An alanine, with only a methyl group for a side chain, sat near the end of a helix with nanobody side chains gathered around it. It belonged to our target, the bacterial small ribosomal subunit protein bS20. Nothing here was measured: structures and outcomes alike were computational predictions.

Target: MRNRMNKSKMKTVIHKLDEAVAAGSSDEAKEALRKAISVVAKTASKGTIHKKNASRKISRLTKRVNAMTAAA

Starting nanobody: QVQLVESGGGLVQAGGSLRLSCAASGFTVSDNNMYWYRQAPGKEREWVAAIYKYSGRTRYADSVKGRFTISRDNAKNTVYLQMNSLKPEDTAVYYCNVLVWEDDDGPYDYWGQGTQVTVSA

Structure prediction before any mutation:
């Protein structure tokens, strides 16, 4: 149950990030990225996911958001 | 097993048109936001276009608005990028992308192999 709640919270913040990227809003995506990084890192510190998995998710999410500002 | 396969790239003269395809398997394209990105030589990867899950509403980078159209064919589970009025600056490898939602360790970030588009002056 606690691991399901922790994974659900992580899914929620990443879902919000995905919506911001789909909307083409780099400012909203950057804000959602900050929140997603915090939640993913916290999920790993609770042992719900491996630290290497968390680092990979953070790196990949960061690259997605950075790609929105590279076009400017 | 999630797989994205891009096709349709090639060499085209400026002002020309190309249609890229992204054949997807292992998930339903209409249930996910789908994206096109591109990467020019020596540059960072650039977000190009998105199509919203379910509704199919579309969004574009300012550099391609009015020239590019993202679409999907749900029966073929395929996403397209129609590229018109192509410019040398559009020269890049174009990537199809999705973030797939799963119960345990998701979401997972999937990319195709890319398809090369070269626009000659």
């Amino acid at each position: 149950m606690r691991n399901r709640m922790n994974k659900s919270k992580m899914k929620t913040v990443i879902h919000k990030l995905d919506e911001a990227v789909a909307a083409g809003s780099s400012d909203e995506a950057k804000e959602a990225l900050r929140k997603a990084i915090s939640v993913v890192a916290k999920t790993a510190s609770k042992g719900t996911i491996h630290k290497k998995n968390a680092s990979r998710k953070i790196s990949r999410l960061t690259k997605r958001v950075n790609a929105m500002t590279a076009a400017a | 097993q999630v797989q994205l396969v891009e096709s349709g790239g090639g060499l085209v003269q400026a002002g020309g048109s190309l249609r890229l395809s992204c054949a997807a398997s292992g998930f339903t394209v209409s249930d996910n936001n789908m994206y096109w990105y591109r990467q020019a030589p020596g540059k960072e990867r650039e977000w190009v276009a998105a199509i919203y899950k379910y509704s199919g509403r579309t969004r574009y980078a300012d550099s391609v608005k009015g020239r590019f159209t993202i679409s999907r064919d749900n029966a073929k589970n395929t996403v397209y990028l129609q590229m018109n009025s192509l410019k040398p600056e559009d020269t890049a490898v174009y990537y199809c992308n999705v973030l797939v939602w799963e119960d345990d360790d998701g979401p997972y970030d999937y990319w195709g192999q890319g398809t090369q588009v070269t626009v000659s002056a």

That alanine was the target's A22. I number each chain sequentially, without an antibody scheme, and residues are the nanobody's unless assigned to the target. A script chose the substitutions, building each candidate on the best design so far, which I call the template.

## Candidate 1

We began with Y52→F + G106→L. In CDR2, Y52 lay against target A22 and A23 and hydrogen-bonded to the latter's backbone. In CDR3, G106 grazed target M10, K11 and K57. The pair was predicted to be severely damaging. No reliable complex emerged, leaving both the missing hydroxyl and the replaced glycine as suspects.

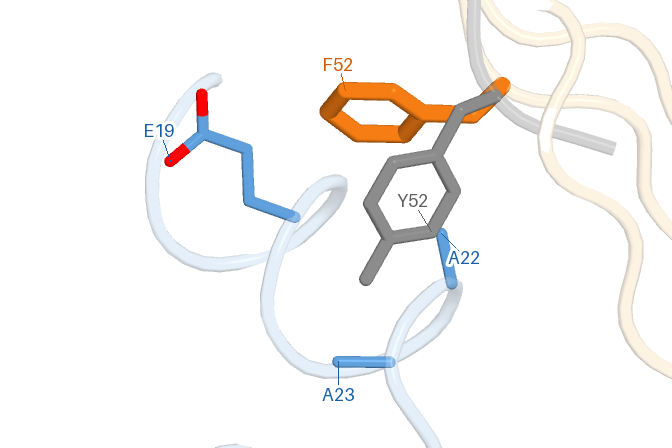
Y52→F beside target E19, A22 and A23, with the old side chain gray, the new one orange and target residues blue. Here and below, any dashes link polar atoms that lie close in one sampled model; the text follows the consensus of the predictions, so the two can differ.

## Candidate 2

L99→F + G106→S + P107→A + D109→S reworked CDR3. Besides the glycine's faint contacts, L99 touched target D18, P107 met target I14, and D109 formed a salt bridge with target R64. The set was predicted to be very harmful. The nanobody could not be placed confidently, and no single substitution could be blamed.

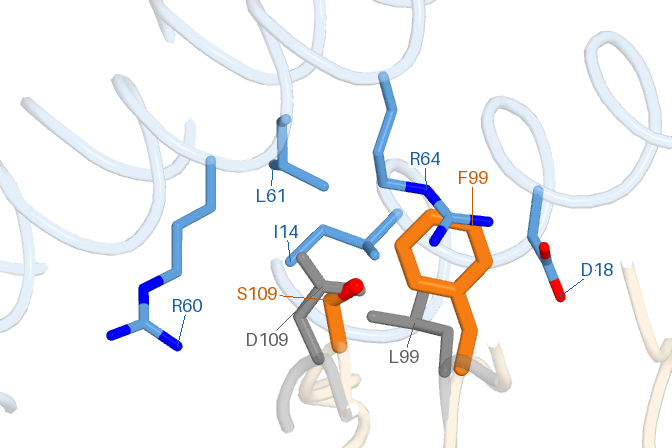
L99→F + D109→S, overlaid on the template's pose, near target I14, D18 and R64.

## Candidate 3

K53→N + R59→Y changed CDR2, where K53 paired with the charge of target E19 and R59 leaned on target A23. Together they were predicted to be highly damaging. With no dependable pose, the cause stayed open.

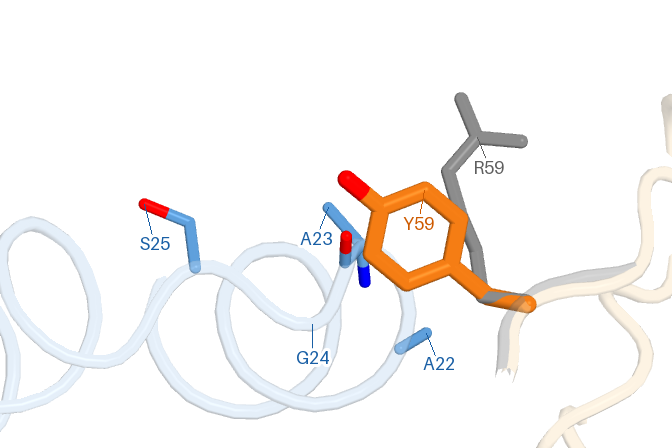
R59→Y, overlaid on the template's pose, beside target A22 through S25.

## Candidate 4

G106→R came alone, at the glycine that skimmed target M10, K11 and K57. It was predicted to be severely harmful, and gave no convincing complex. Since leucine and serine had also appeared here in losing candidates, the loop may have needed glycine's small size or backbone freedom.

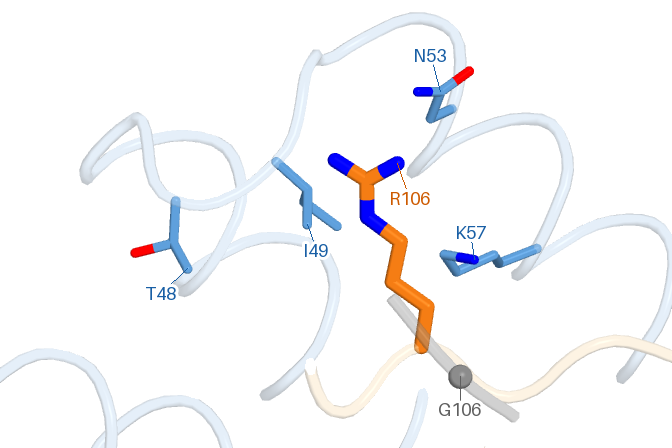
G106→R with target T48, I49, N53 and K57.

## Candidate 5

Next came N33→H + D109→E. In CDR1, N33 hydrogen-bonded to target D18 and E19 and touched target A22, while D109 paired with target R64. This combination was predicted to be advantageous and became the template.

H33 rested against target D18, E19 and A22, keeping the bond to E19. E109 kept the salt bridge and also lay along the arginine. Elsewhere, W101 gained a hydrogen bond to target D18, and Y52 lost its bond to target A23. Larger polar side chains plausibly fitted more snugly, though neither substitution was tested alone.

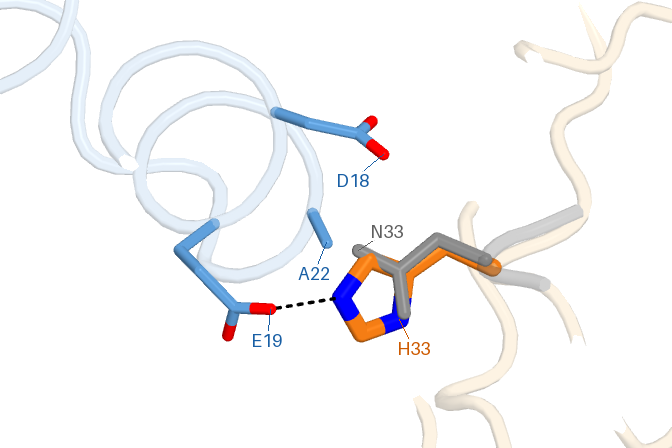
N33→H with target D18, E19 and A22.

## Candidate 6

N97→K replaced a CDR3 asparagine that hydrogen-bonded to target R64. The lysine was predicted to be very damaging, and no trustworthy pose remained. Its charged amine cannot accept a hydrogen bond, and probably repelled the arginine.

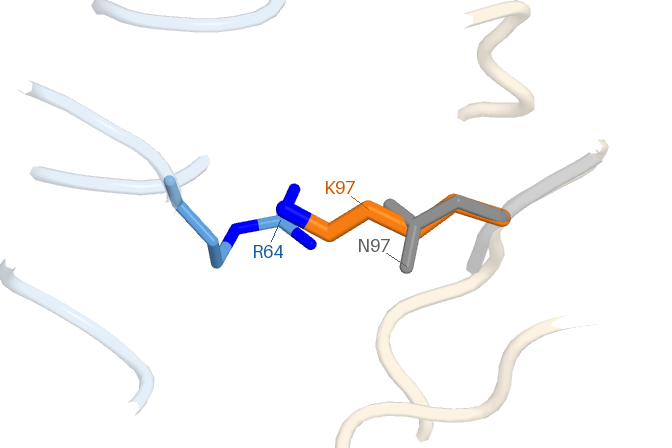
N97→K, overlaid on the template's pose, near target R64.

## Candidate 7

Y52→F + R59→L + L99→I + D105→E spanned two loops. Y52 touched target A22 and A23, R59 met target A23, L99 lay against target D18 and R64, and D105 paired with target K7. Though mostly conservative, the set was predicted to be highly harmful. It yielded no reliable structure to tell us why.

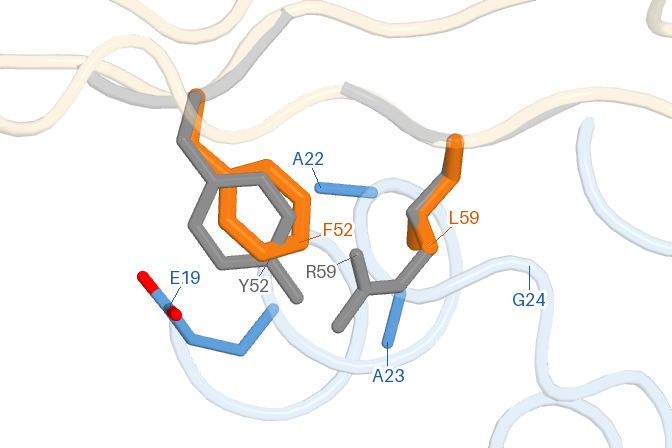
Y52→F + R59→L, overlaid on the template's pose, near target E19, A22, A23 and G24.

## Candidate 8

L99→F now stood alone, changing the leucine beside target D18 and R64. This was predicted to be severely damaging. The binding arrangement became uncertain, perhaps because a rigid aromatic ring was too bulky for that space.

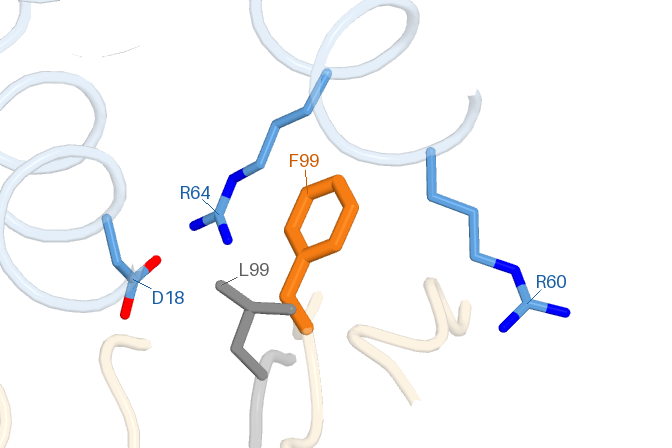
L99→F with target D18, R60 and R64.

## Candidate 9

Then came Y52→L + R59→Q + L99→I + D103→S. Y52 and R59 covered the target's A22–A23 patch, L99 touched target D18 and R64, and the backbone of D103 hydrogen-bonded to target K11. The result was predicted to be harmful. Most of those contacts survived, but L52 no longer reached target A23, and D105 lost its salt bridge to target K7. Whether either loss mattered was unclear.

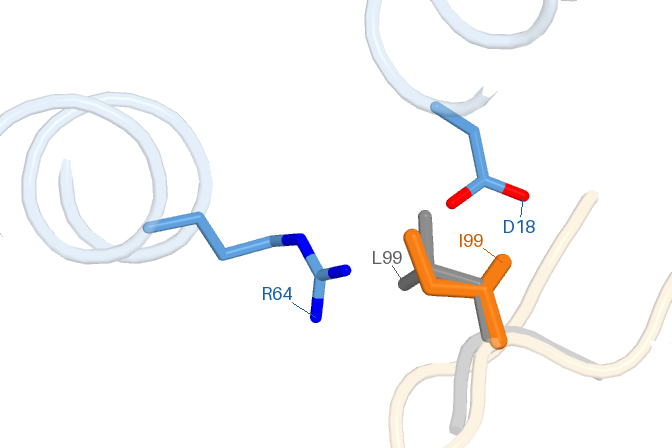
L99→I with target D18 and R64.

## Candidate 10

Y52→Q exchanged the ring lying on target A22 and A23 for a flexible amide. It was predicted to be helpful, and joined H33 and E109 in the template.

Q52 touched target A22 and hydrogen-bonded to its backbone. That bond, which phenylalanine and leucine side chains cannot make, may have outweighed the losses: H33's packing against target D18, E109's against target R64, and framework W47's bond to the backbone of target V21.

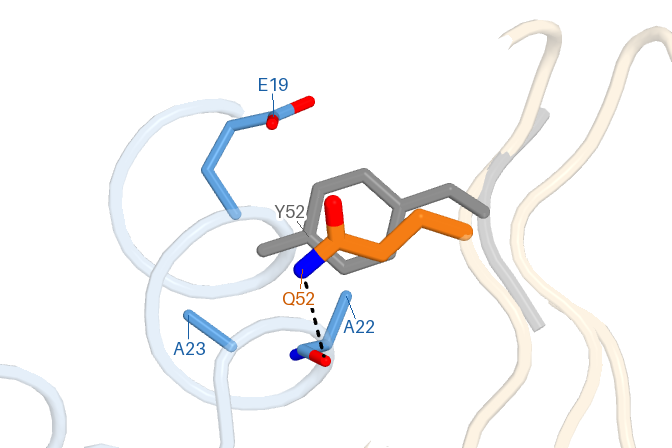
Y52→Q with target E19, A22 and A23.

## Candidate 11

R59→G + L99→D removed an arginine that touched target A23 and now bonded to its backbone, along with the leucine beside target D18 and R64. These substitutions were predicted to be damaging.

G59 hardly reached the target. D99 formed a salt bridge with target R64 but sat close to the like charge of target D18. In CDR1, Y35 gained a hydrogen bond to target R64 and lost those to the target's D18 side chain and A22 backbone. Repulsion, the missing arginine or both could have been responsible.

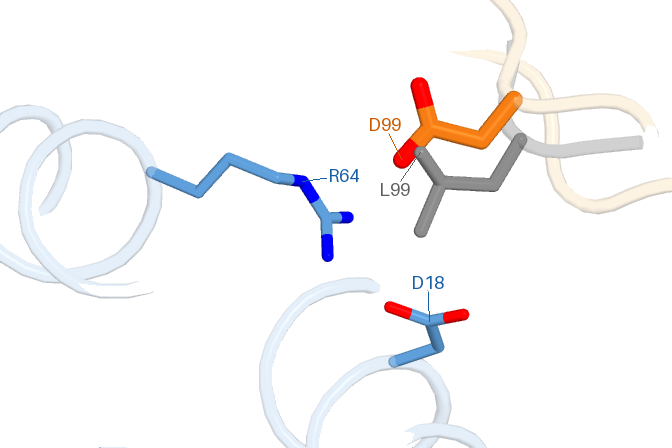
L99→D with target D18 and R64.

## Candidate 12

In K53→I + V100→I + E102→D + Y108→Q, only the lysine had held a steady contact, its salt bridge to target E19. The group was predicted to be advantageous, and all of it entered the template.

Q108 merely brushed target K57, and the other new residues made no lasting contact. H33 regained its packing on target D18 but lost its bond to target E19. In the framework, W47 reached target A71 and A72 while giving up a backbone bond to target A67, which Y37 also stopped touching. These trades did not clearly explain the gain, but the salt bridge was evidently dispensable here.

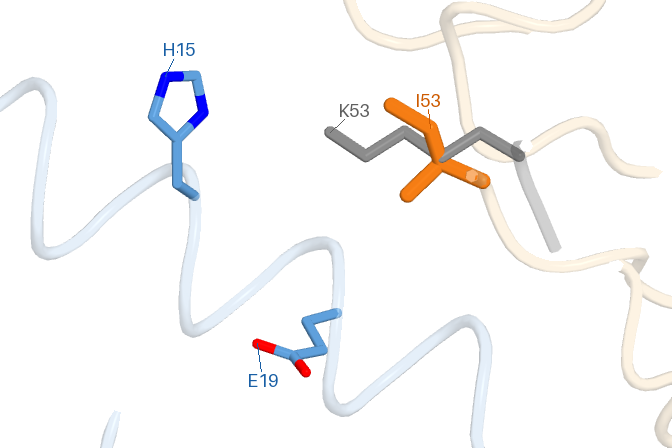
K53→I with target H15 and E19.

## Candidate 13

R59→T + N97→Q + L99→G + D104→N followed. R59 and N97 hydrogen-bonded to target A23 and R64 respectively, L99 touched target D18, and D104 grazed target K7. Their replacement was predicted to be harmful.

T59 bonded to the backbone of target A22, and N104's backbone to target K7. However, Q97 scarcely met target R64, G99 lost contact, and Y35 shed the same bonds as in candidate 11. Loosening around target D18 and R64 may have outweighed the additions.

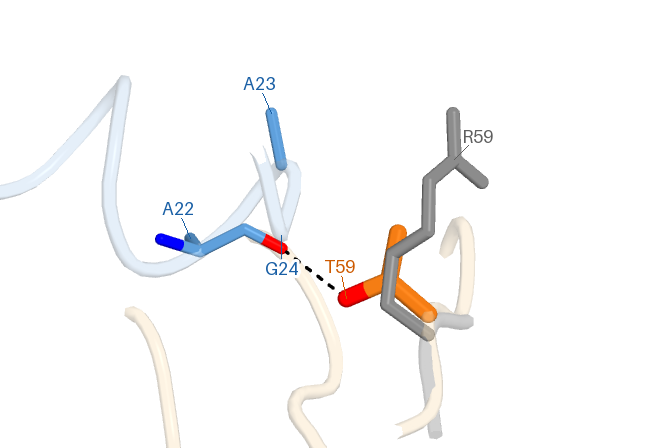
R59→T with target A22, A23 and G24.

## Candidate 14

A50→S + D104→H altered a CDR2 alanine resting on target A22 and an aspartate at the fringe of target K7. The pair was predicted to be very harmful, with no credible pose. A hydroxyl might have suited that methyl-to-methyl contact poorly, but the histidine could not be excluded.

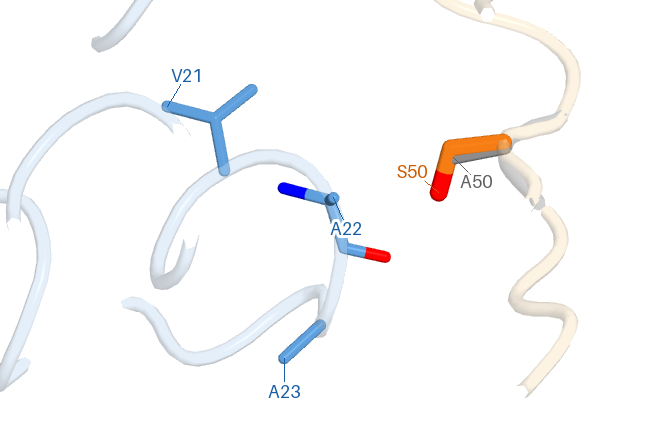
A50→S, overlaid on the template's pose, near target V21, A22 and A23.

## Candidate 15

Y35→G removed a tyrosine that lay on target V21 and A22 and hydrogen-bonded to the target's D18 side chain and D18 and A22 backbones. Glycine was predicted to be severely damaging. No dependable complex formed, most likely because the ring's packing and the hydroxyl's bonds vanished together.

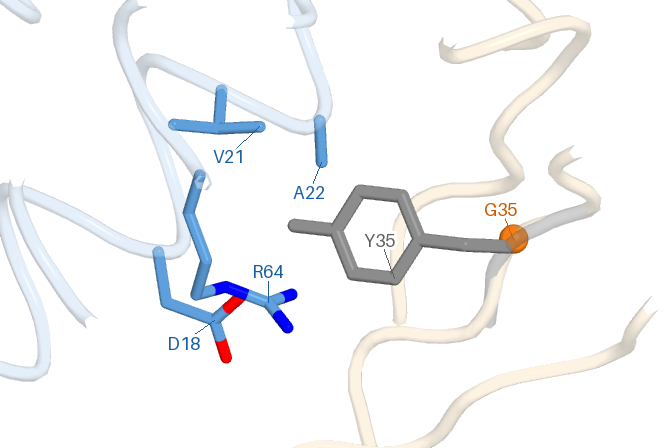
Y35→G, overlaid on the template's pose, near target D18, V21, A22 and R64.

## Candidate 16

R59→H + D103→L changed the arginine bonded to target A23 and an aspartate that now only skimmed target K7 and K11. The effect was predicted to be highly damaging.

H59 nevertheless preserved the arginine's contacts, and L103 still grazed target K7. W47 and A61 let go of the target's C-terminal end, while Y37 and W47 recovered contacts with target A67. That suggested a shifted framework, without fully explaining so large a drop.

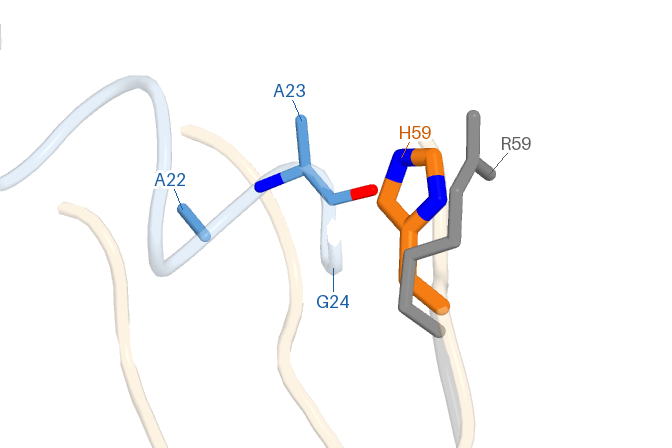
R59→H with target A22, A23 and G24.

## Candidate 17

R59→L + N97→Y replaced residues that hydrogen-bonded to the target's A23 backbone and R64, respectively. This pairing was predicted to be severely harmful, and the pose was unresolved. Leucine's side chain cannot make such a bond, and tyrosine may have crowded the target's arginine.

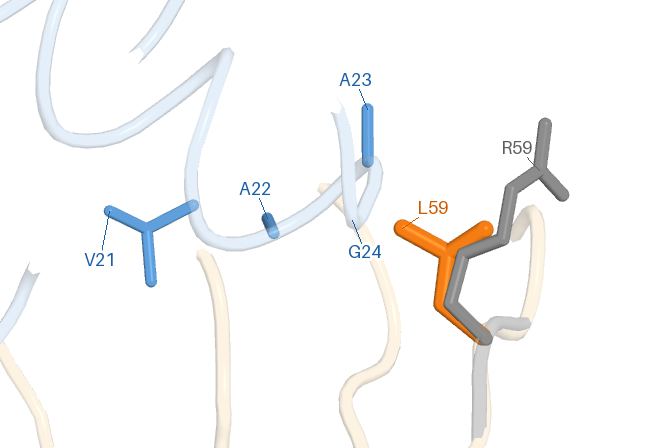
R59→L, overlaid on the template's pose, beside target V21 through G24.

## What the predictions favored

The best design was candidate 12, carrying N33→H + Y52→Q + K53→I + V100→I + E102→D + Y108→Q + D109→E. Against the start, these were predicted to be strongly advantageous, and the interface was confidently modelled.

Final nanobody: QVQLVESGGGLVQAGGSLRLSCAASGFTVSDNHMYWYRQAPGKEREWVAAIQIYSGRTRYADSVKGRFTISRDNAKNTVYLQMNSLKPEDTAVYYCNVLIWDDDDGPQEYWGQGTQVTVSA

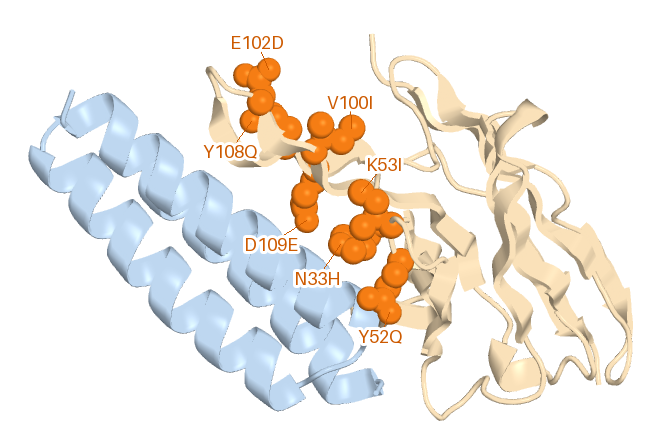
The final complex, with the target pale blue, the nanobody pale orange and side chains that differ from the start as orange spheres.

So what did this target want? Around its A22 and A23, the predictions favored close packing with hydrogen bonds to the backbone: tyrosine at 35, and glutamine at 52, although the glutamine's bond did not persist in the final model. Histidine at 33, alanine at 50 and arginine at 59 had support only from combined substitutions.

Around the target's D18 and R64, they favored a small neutral acceptor at 97, leucine at 99 and, less certainly, glutamate at 109. W47 covered the target's C-terminal end, and W101 and P107 its I14, though none was tested alone.

They argued most directly against stripping the side chain from 35, or placing lysine at 97, phenylalanine at 99 or arginine at 106, where glycine remained the safest predicted choice.